The starting antibody Fv sits against a helix and a neighbouring strand of its target, a DUF1737 domain-containing protein from Histidinibacterium aquaticum.

Target: MRETPMSRIAEYKVLRTFYASNNTDGQHDRLSKQVNDYIDAGWQPFGALSLAVAGDVVVVTQPIVRYEP

Starting Fv: VH: QVQLQQSGPGLVKPSQTLSLTCGISGDSVTNTDLFWNWLRQSPSRGLEWLGRTDYYVRWLNDYAVSMKSRITINPDTSRNQFSLQLNSVTPEDTAVYYCARAKYKRGHPYDSRIDVWGRGTLVTVSS VL: QSVLTQPPSASGTPGQRVTISCSGSSSNIGAFDVNWYQQVPGKPPKLLIYYDDKRPSGVSDRFSGSKSGTSASLAISGLQSEDEADYYCEAWDEFFLQAVFGGGTKLTVL

Predicted starting complex, target first:
């Protein structure tokens, strides 16, 4: 019988990027860079990104978590 | 030691294009931890950020709202430099122009600190 | 005029502590770190304080930065004649999608 220990979430954070709604090309790479920096620091993405439009600005958010060791 | 060497003409006629170049020594224009900035300074407007370029997977640009219709910042990887082009200049564009290096804050895609400045180039726009 | 608001001038006598304010909004200082630059006449600006309160190597510990809400402050303790310069605050702004600067503060040492 195999047992898989359940890790508890130690920390939760929401990352954000912002770009103009008329200048979208490549802007997701800024979120990717930010997430990869946090992955290097022991975090993981948690769930899907979310997108909102506020006037002419697009805001993209990505939840991330760090688990207890 | 990182140094920035600015070059370009100091006098430009109205309606022409202002062009400046910033050579980089001691660092690489493709360093993914860096932003490459252009700024200017005049007595009437003080210190203004014009825009920047950076490399991660691809080249990206950020431009000041007031400049977006006229500005282009281009990297040149073969010469390890980056340039400023400002179209359709008027006497209001007379200023000292700076190129500058900023360090990227890891985990924060927009925060940076400008830690190396060029000497500045006075550009006068006059007929 | 400038997106970030600084007093146009400040003054003090040698040995005094002076503060320079920088007022912004939730879209800039409230969301992003504040940097401070010192500019001696005739020279380019120089990084003085970064990410609200950090000093680069070679900057005296007489300089300190702080932030509360949408306002930031630069403090200079033990004021010296060489501190006479222009001081600028800077932050990113998520509404304009650009870096924004204060109008600058001319510090005079009396």
């Amino acid at each position: 019988m195999r047992e898989t220990p359940m890790s508890r979430i130690a920390e939760y954070k929401v990352l954000r990027t912002f770009y103009a709604s008329n200048n979208t090309d490549g802007q997701h790479d800024r979120l990717s860079k930010q997430v990869n920096d946090y992955i290097d620091a022991g975090w993981q993405p948690f769930g899907a990104l979310s997108l909102a439009v506020a006037g002419d600005v697009v805001v993209v958010t990505q939840p991330i978590v760090r688990y207890e060791p | 030691q990182v140094q920035l060497q600015q070059s370009g003409p100091g006098l430009v006629k109205p309606s022409q294009t202002l062009s400046l170049t910033c050579g980089i020594s001691g660092d690489s224009v493709t360093n993914t931890d860096l932003f490459w900035n252009w700024l200017r300074q005049s007595p009437s407007r003080g210190l203004e950020w014009l825009g920047r370029t950076d490399y991660y997977v691809r080249w990206l640009n950020d431009y000041a709202v007031s400049m977006k219709s006229r500005i282009t910042i281009n990297p040149d990887t073969s010469r390890n430099q980056f340039s400023l082009q400002l179209n359709s200049v008027t006497p209001e564009d007379t200023a000292v122009y700076y190129c500058a290096r900023a360090k990227y804050k890891r985990g924060h895609p927009y925060d940076s600190r400008i830690d190396v400045w060029g000497r500045g180039t006075l550009v006068t726009v006059s007929s | 005029q400038s997106v970030l608001t600084q007093p146009p001038s400040a003054s003090g006598t040698p040995g005094q502590r002076v503060t320079i304010s920088c007022s912004g909004s939730s879209s800039n200082i409230g969301a992003f770190d504040v940097n401070w630059y010192q500019q001696v006449p005739g020279k380019p600006p120089k990084l003085l304080i970064y990410y609200d309160d950090k000093r680069p190597s070679g900057v005296s510990d007489r300089f300190s930065g702080s932030k509360s809400g949408t306002s930031a402050s630069l403090a200079i303790s033990g004021l010296q004649s060489e501190d006479e310069a222009d001081y600028y605050c800077e932050a990113w702004d998520e509404f304009f999608l650009q870096a924004v600067f204060g109008g600058g503060t001319k510090l005079t040492v009396l």

Binder residues carry the prefix H: or L: for heavy or light chain, target residues carry none, and numbering is sequential along each chain. CDR-H2 lies around Gly26, Asp29 and Arg30, CDR-H3 reaches along the helix to Asp40 and across to Thr17, and the light chain covers the strand from Arg16 to Ala20. All structures and binding verdicts here come from prediction, not measurement. Each variant is compared with the incumbent, the best design so far.

The first variant swaps H:tyrosine 56 to leucine and H:leucine 60 to phenylalanine. The tyrosine lies against Asp29 and Lys33 and hydrogen-bonds to Asn36, while the leucine touches Gly26 and Arg30. The pair is predicted to weaken binding. No reliable pose emerges, so lost hydrogen bonding and added bulk are only suspects.

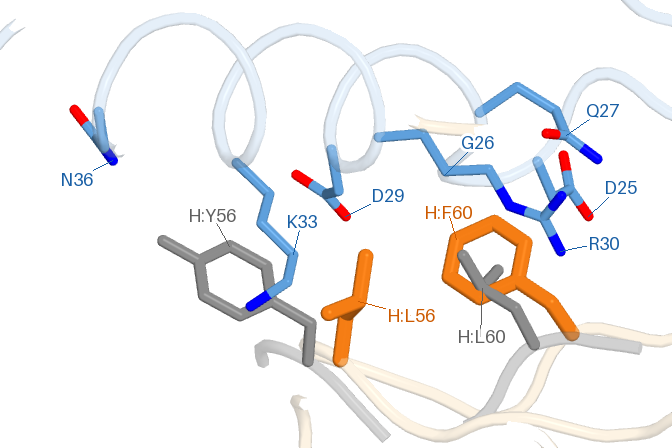
H:Tyr56 to Leu and H:Leu60 to Phe near Gly26, Arg30 and Asn36, with old side chains gray, new ones orange and target residues blue. These views use one predicted model apiece and draw its polar contacts as dashes; some don't hold up in repeat predictions, and the text doesn't count them.

Next come H:leucine 60 to tyrosine and H:tyrosine 110 to alanine. Besides the leucine's contacts, this involves H:Tyr110's packing on Thr17, Phe18 and Arg30 and its hydrogen bond to the Phe18 backbone. The variant is a poorer predicted binder, with uncertain placement. Alanine probably leaves Phe18 less covered.

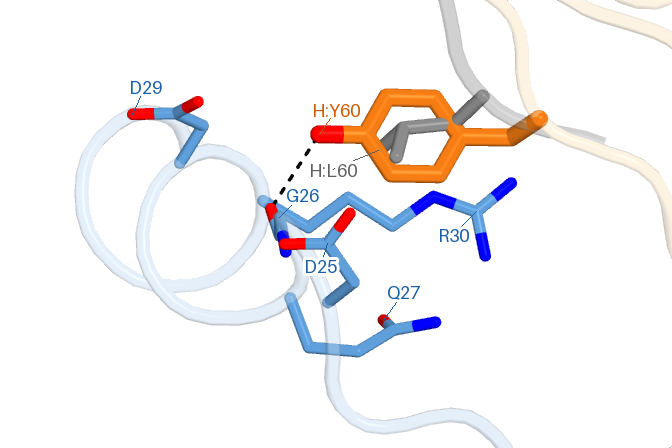
H:Leu60 to Tyr beside Gly26, Gln27 and Arg30.

Another variant takes H:glycine 107 to glutamate and L:glutamate 94 to proline. The glycine's backbone hydrogen-bonds to Gln34 and Asp37, and the glutamate pairs with Arg16 and touches Phe18. The combination is computed to be unfavorable. The pose is unresolved, but a carboxylate near Asp37 could be repelled.

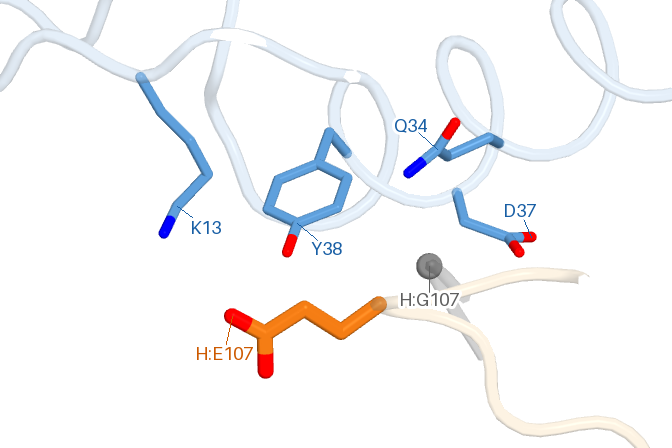
H:Gly107 to Glu near Gln34 and Asp37, laid onto the earlier pose.

At the strand, H:tyrosine 110 to leucine joins L:alanine 31 to glutamate and L:glutamate 94 to asparagine. H:Tyr110 and L:Glu94 both touch Phe18, while the alanine has no steady contact. Predicted binding is essentially unchanged, so the starting design stays. All three new residues touch Phe18, and L:Glu31 takes over the Arg16 salt bridge, apparently an even trade.

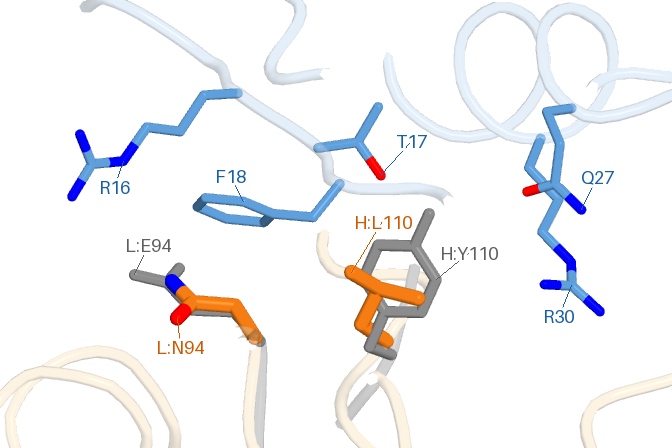
H:Tyr110 to Leu and L:Glu94 to Asn around Arg16 and Phe18.

The next swaps are H:asparagine 61 to glutamine, H:arginine 106 to tyrosine and H:tyrosine 110 to arginine. The asparagine grazes Arg30, the arginine pairs with Asp37 and Asp40, and the tyrosine spans strand and helix. This set is predicted to impair binding, and it cannot be placed reliably. Moving positive charge from the aspartates toward Arg30 may be the trouble.

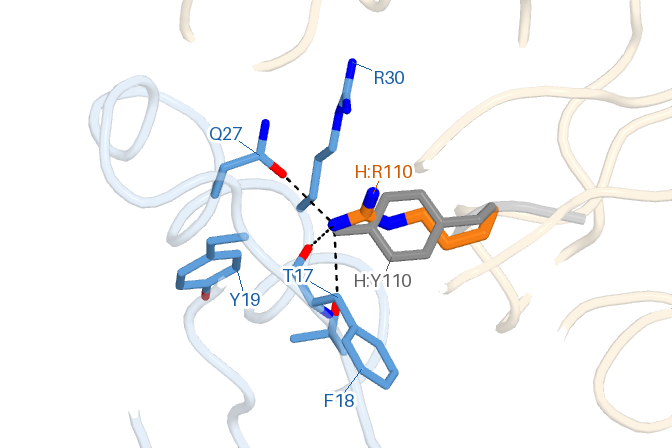
H:Tyr110 to Arg near Thr17, Phe18 and Arg30.

H:arginine 58 to methionine comes with H:leucine 60 to phenylalanine and L:leucine 97 to proline. The arginine pairs with Asp25 and Asp29, H:Leu60 shares Gly26 with it, and L:Leu97 covers Phe18, Tyr19 and Ala20. The result is predicted to bind more weakly. Its geometry is uncertain, though methionine cannot replace the salt bridges.

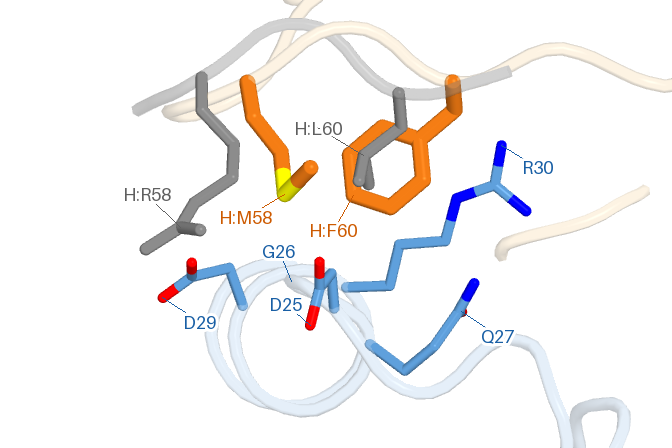
H:Arg58 to Met and H:Leu60 to Phe near Asp25, Gly26 and Asp29.

Along the helix, a variant changes H:tyrosine 56 to aspartate, H:tyrosine 104 to alanine and H:glycine 107 to threonine. Both tyrosines touch Lys33, and H:Tyr104 and the glycine hydrogen-bond to Asp37. These swaps are computed to be unfavorable. No dependable pose results, but removing both rings plausibly strips too much packing.

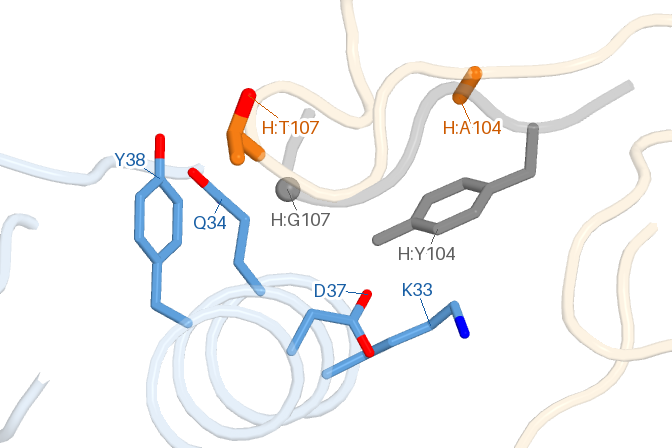
H:Tyr104 to Ala and H:Gly107 to Thr near Lys33, Gln34 and Asp37.

Within CDR-H3, H:glycine 107 to tyrosine accompanies H:proline 109 to serine and H:tyrosine 110 to leucine. The glycine bonds only through its backbone, the proline rests on Arg30 and Gln34, and the tyrosine reaches Phe18. This variant is predicted to bind more tightly and becomes the incumbent.

H:Tyr107 keeps the backbone bonds and lays its ring against Asp37, Tyr38 and Ala41. H:Ser109 adds a hydrogen bond to Thr17, and H:Leu110 retains Phe18. Elsewhere H:Asp33 pairs with Lys33 and L:Leu97 reaches Val57, while H:Tyr104 releases Asp37. Broader helix coverage probably helps, but the three swaps share the credit.

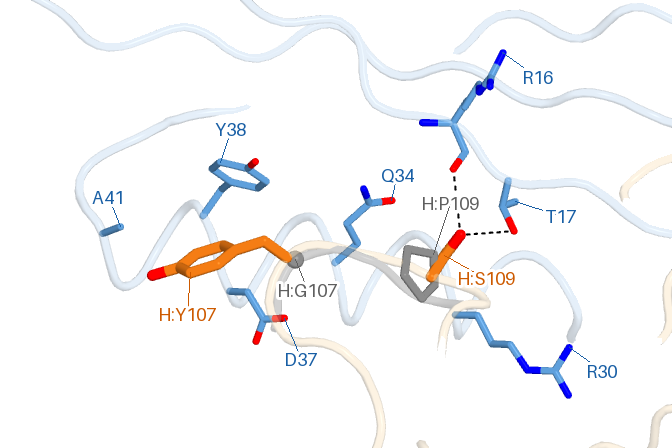
H:Gly107 to Tyr and H:Pro109 to Ser among Thr17, Gln34, Asp37, Tyr38 and Ala41.

On this background come H:leucine 60 to tyrosine and L:leucine 97 to isoleucine, replacing the contacts with Gly26 and Arg30, and with Phe18 through Ala20 and Val57, respectively. The variant is a far poorer predicted binder. H:Tyr60 hydrogen-bonds to Asp29 and the Gly26 backbone, but H:Arg58 loses its Asp29 salt bridge and L:Ile97 misses Ala20. The ring may be displacing a better partner for Asp29.

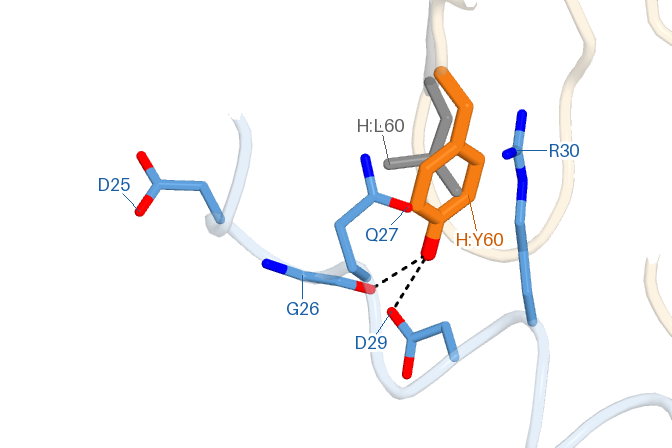
H:Leu60 to Tyr among Gly26, Gln27, Asp29 and Arg30.

L:alanine 31 to glutamate and L:glutamate 94 to asparagine now return by themselves. Here the alanine only brushes Arg16, and the glutamate touches Phe18 without its original salt bridge. The pair is predicted to strengthen binding and is carried forward. L:Glu31 pairs with Arg16, and both new residues touch Phe18. The move that earlier merely relocated a salt bridge now restores one, which likely explains the difference.

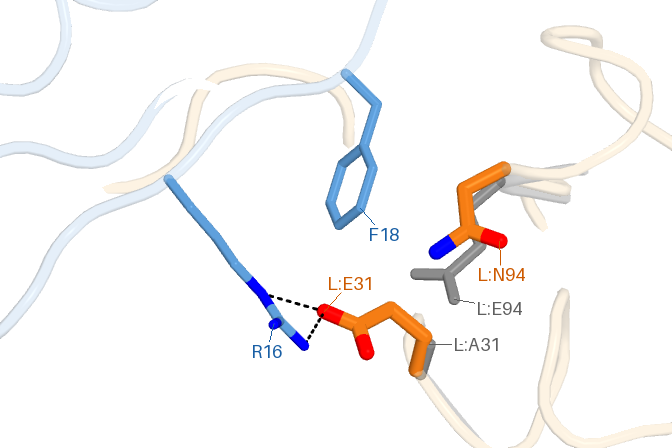
L:Ala31 to Glu and L:Glu94 to Asn beside Arg16 and Phe18.

The following variant has H:tyrosine 107 to arginine, H:serine 109 to aspartate and L:leucine 97 to asparagine. These residues supply the Tyr38 packing, the Thr17 hydrogen bond and much of the strand cover. It is predicted to bind far more weakly, without a trustworthy pose. Charged and polar replacements probably suit these packed sites badly.

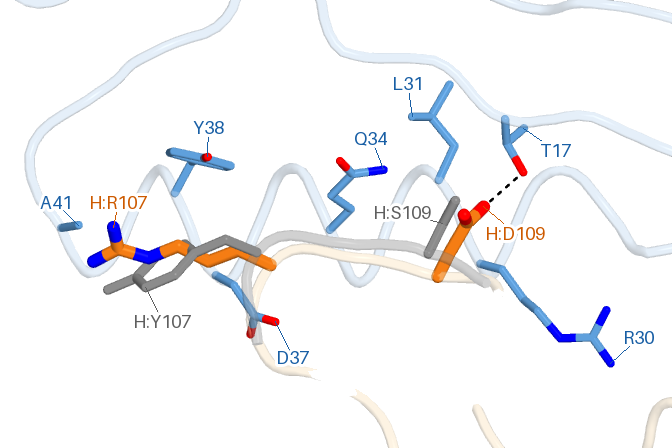
H:Tyr107 to Arg and H:Ser109 to Asp near Thr17, Gln34 and Tyr38.

H:tyrosine 56 to serine is paired with L:phenylalanine 95 to tyrosine. The former touches Asp29, Lys33 and Asn36, and the latter skims Val57. Predicted binding is about the same, and the incumbent stands. H:Ser56 hardly reaches Asp29, H:Val57 loses it, and L:Tyr95 stays peripheral, suggesting that the H:Tyr56 contacts contribute little here.

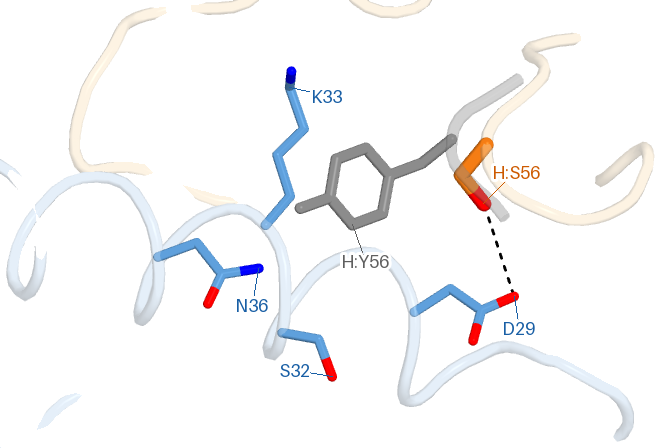
H:Tyr56 to Ser near Asp29, Lys33 and Asn36.

Then come H:arginine 52 to lysine, H:serine 109 to aspartate and L:leucine 97 to serine. The arginine sits near the like-charged Arg30, the serine bonds to Thr17, and the leucine covers the strand. Together they are predicted to impair binding severely. The pose is unreliable, but H:Asp109 and a polar residue at L:97 are again suspects.

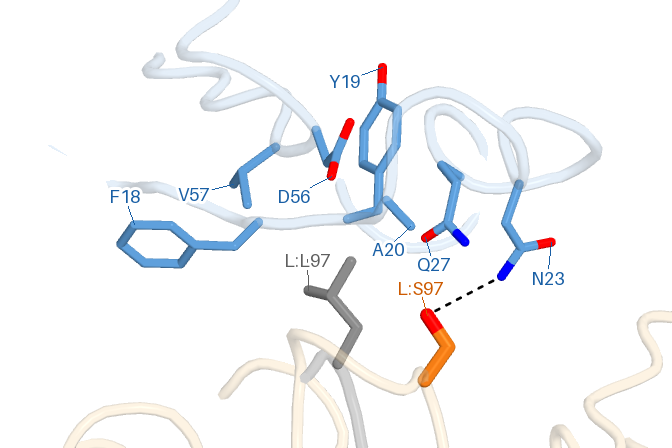
L:Leu97 to Ser beside Phe18, Tyr19, Ala20 and Val57.

Another pair is H:serine 109 to proline and L:asparagine 94 to aspartate. The serine contacts Thr17, Arg30 and Gln34, and the asparagine Phe18. This is computed to be strongly unfavorable. Proline keeps only Gln34, H:Tyr107 loses its backbone bond to Asp37, and L:Glu31 slips off Phe18, though L:Asp94 stays on it. Proline may distort this version of the loop, or the acid may repel L:Glu31.

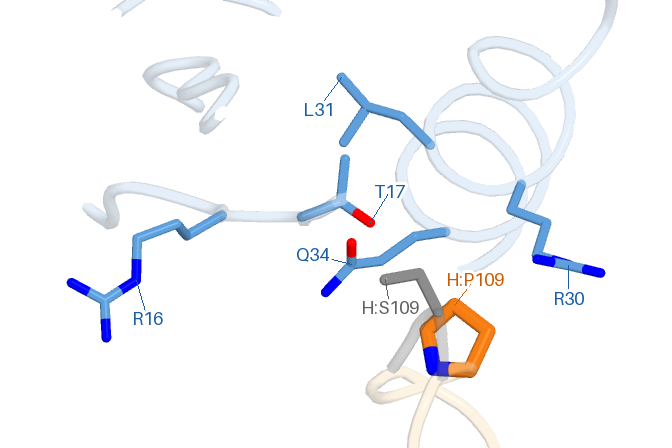
H:Ser109 to Pro near Thr17, Arg30 and Gln34.

H:tyrosine 104 to phenylalanine and H:tyrosine 107 to glycine alter the residues resting on Lys33 and on Asp37, Tyr38 and Ala41, respectively. The variant is a poorer predicted binder. H:Phe104 still touches Lys33 and H:Gly107 keeps both backbone bonds, so the missing ring at H:107 is the likeliest cost.

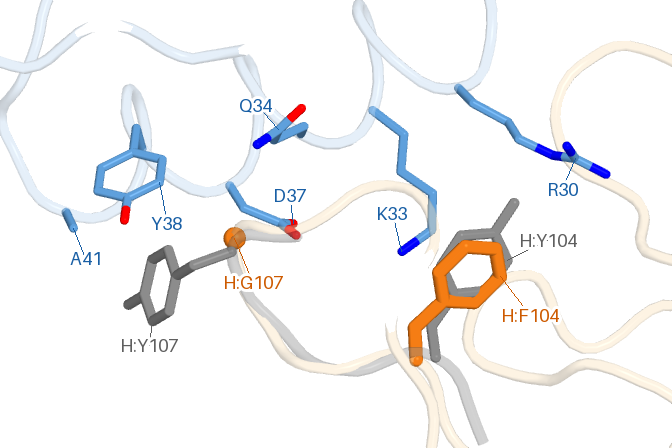
H:Tyr104 to Phe and H:Tyr107 to Gly along Lys33, Asp37, Tyr38 and Ala41.

Next are H:leucine 60 to threonine, H:asparagine 61 to arginine and H:tyrosine 104 to arginine. The leucine touches Gly26 and Arg30, the asparagine grazes Asn23, Gln27 and Arg30, and the tyrosine meets Lys33. The set is predicted to improve binding and becomes the incumbent.

H:Thr60 hydrogen-bonds to the Gly26 backbone and adds packing on Gln27, and H:Arg61 makes a backbone hydrogen bond with Asn23. H:Asp62 gains a bond to Gln27 and H:Tyr56 reaches Ser32, while H:Thr32 releases Lys33. A closer polar fit around CDR-H2 is the probable benefit. H:Arg104 sits near the positive Arg30 and Lys33, so it may merely be tolerated.

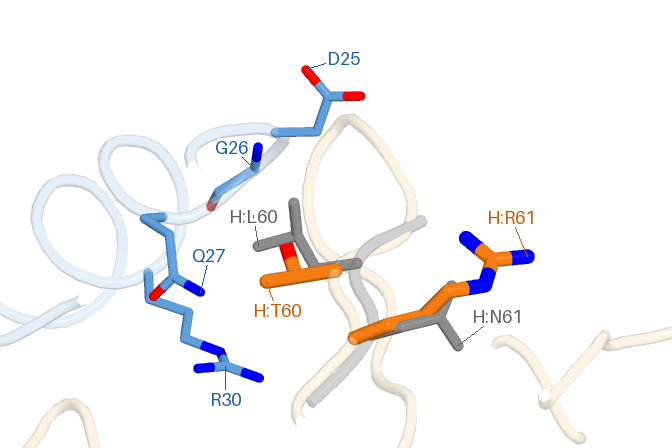
H:Leu60 to Thr and H:Asn61 to Arg near Gly26, Gln27 and Arg30.

A further variant makes H:arginine 106 to histidine and H:serine 109 to threonine. The arginine now simply rests on Asp37, and the serine bonds to Thr17. The swaps are predicted to weaken binding sharply, leaving placement uncertain. An extra methyl may crowd H:109, or histidine may complement the acidic helix end poorly.

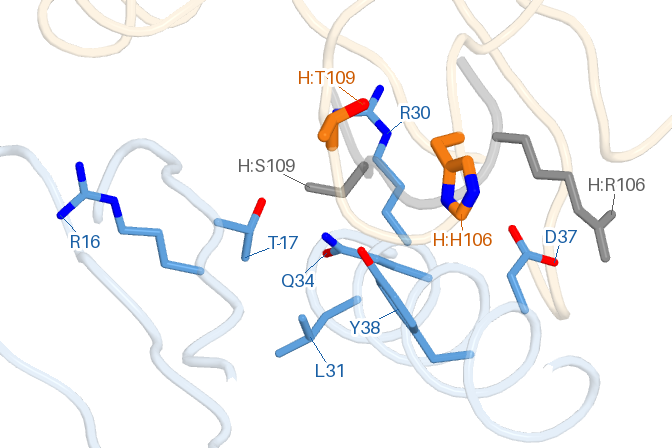
H:Arg106 to His and H:Ser109 to Thr near Thr17, Gln34 and Asp37, laid onto the earlier pose.

H:threonine 60 to serine comes with H:arginine 61 to leucine and H:tyrosine 107 to lysine, changing the residues that hold Gly26, Asn23 and Tyr38. This variant is predicted to bind much more weakly. All three replacements only graze the target, and H:Asp62 loses Gln27, suggesting that both ends of the helix come loose.

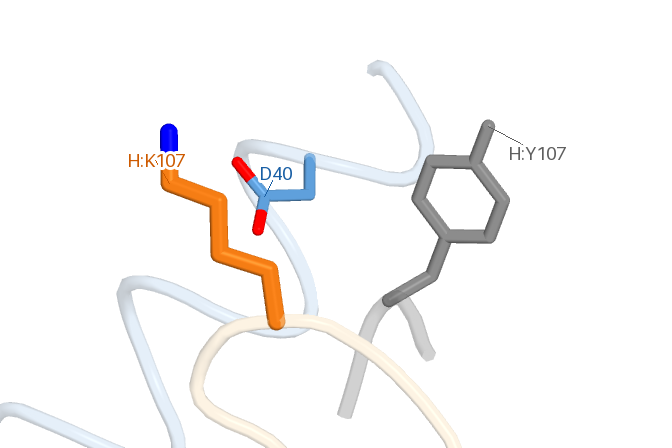
H:Tyr107 to Lys near Asp40, with the old binder laid onto the new pose.

The best design carries H:Thr60, H:Arg61, H:Arg104, H:Tyr107, H:Ser109, H:Leu110, L:Glu31 and L:Asn94. It is a far better predicted binder than the start, with a confidently modelled interface.

Final Fv: VH: QVQLQQSGPGLVKPSQTLSLTCGISGDSVTNTDLFWNWLRQSPSRGLEWLGRTDYYVRWTRDYAVSMKSRITINPDTSRNQFSLQLNSVTPEDTAVYYCARAKRKRYHSLDSRIDVWGRGTLVTVSS VL: QSVLTQPPSASGTPGQRVTISCSGSSSNIGEFDVNWYQQVPGKPPKLLIYYDDKRPSGVSDRFSGSKSGTSASLAISGLQSEDEADYYCEAWDNFFLQAVFGGGTKLTVL

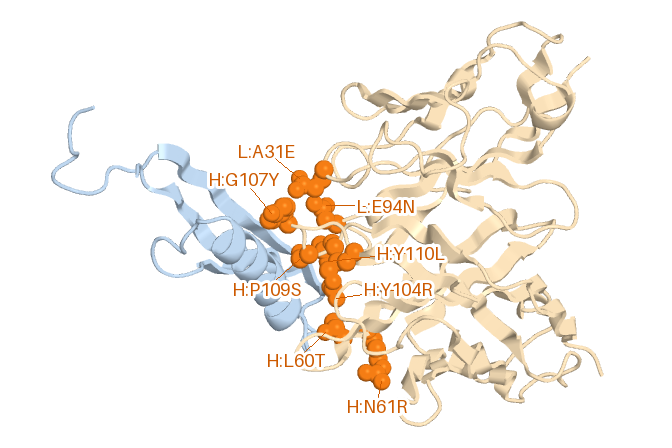
The final complex, with the target pale blue, the binder pale orange and changed side chains as orange spheres.

For this target, the predictions favor holding both ends of the helix while covering the strand. They favor an aromatic ring at H:107 against Tyr38 and Ala41, a small hydroxyl at H:109 for Thr17, and a compact polar threonine at H:60 for Gly26, alongside H:Arg61. Phe18 suits hydrophobic cover from L:Leu97, L:Phe32 and H:Leu110. The modelled charge pairs worth keeping are L:Glu31 with Arg16, H:Arg58 with Asp29, H:Asp33 with Lys33, and H:Asp54 and H:Asp62 with Arg30.

The predictions disfavor aromatics at H:60, charge at H:107, replacing H:Ser109 or H:Arg106, and exchanging L:Leu97. Every swap came with others, so these preferences are inferred from combinations.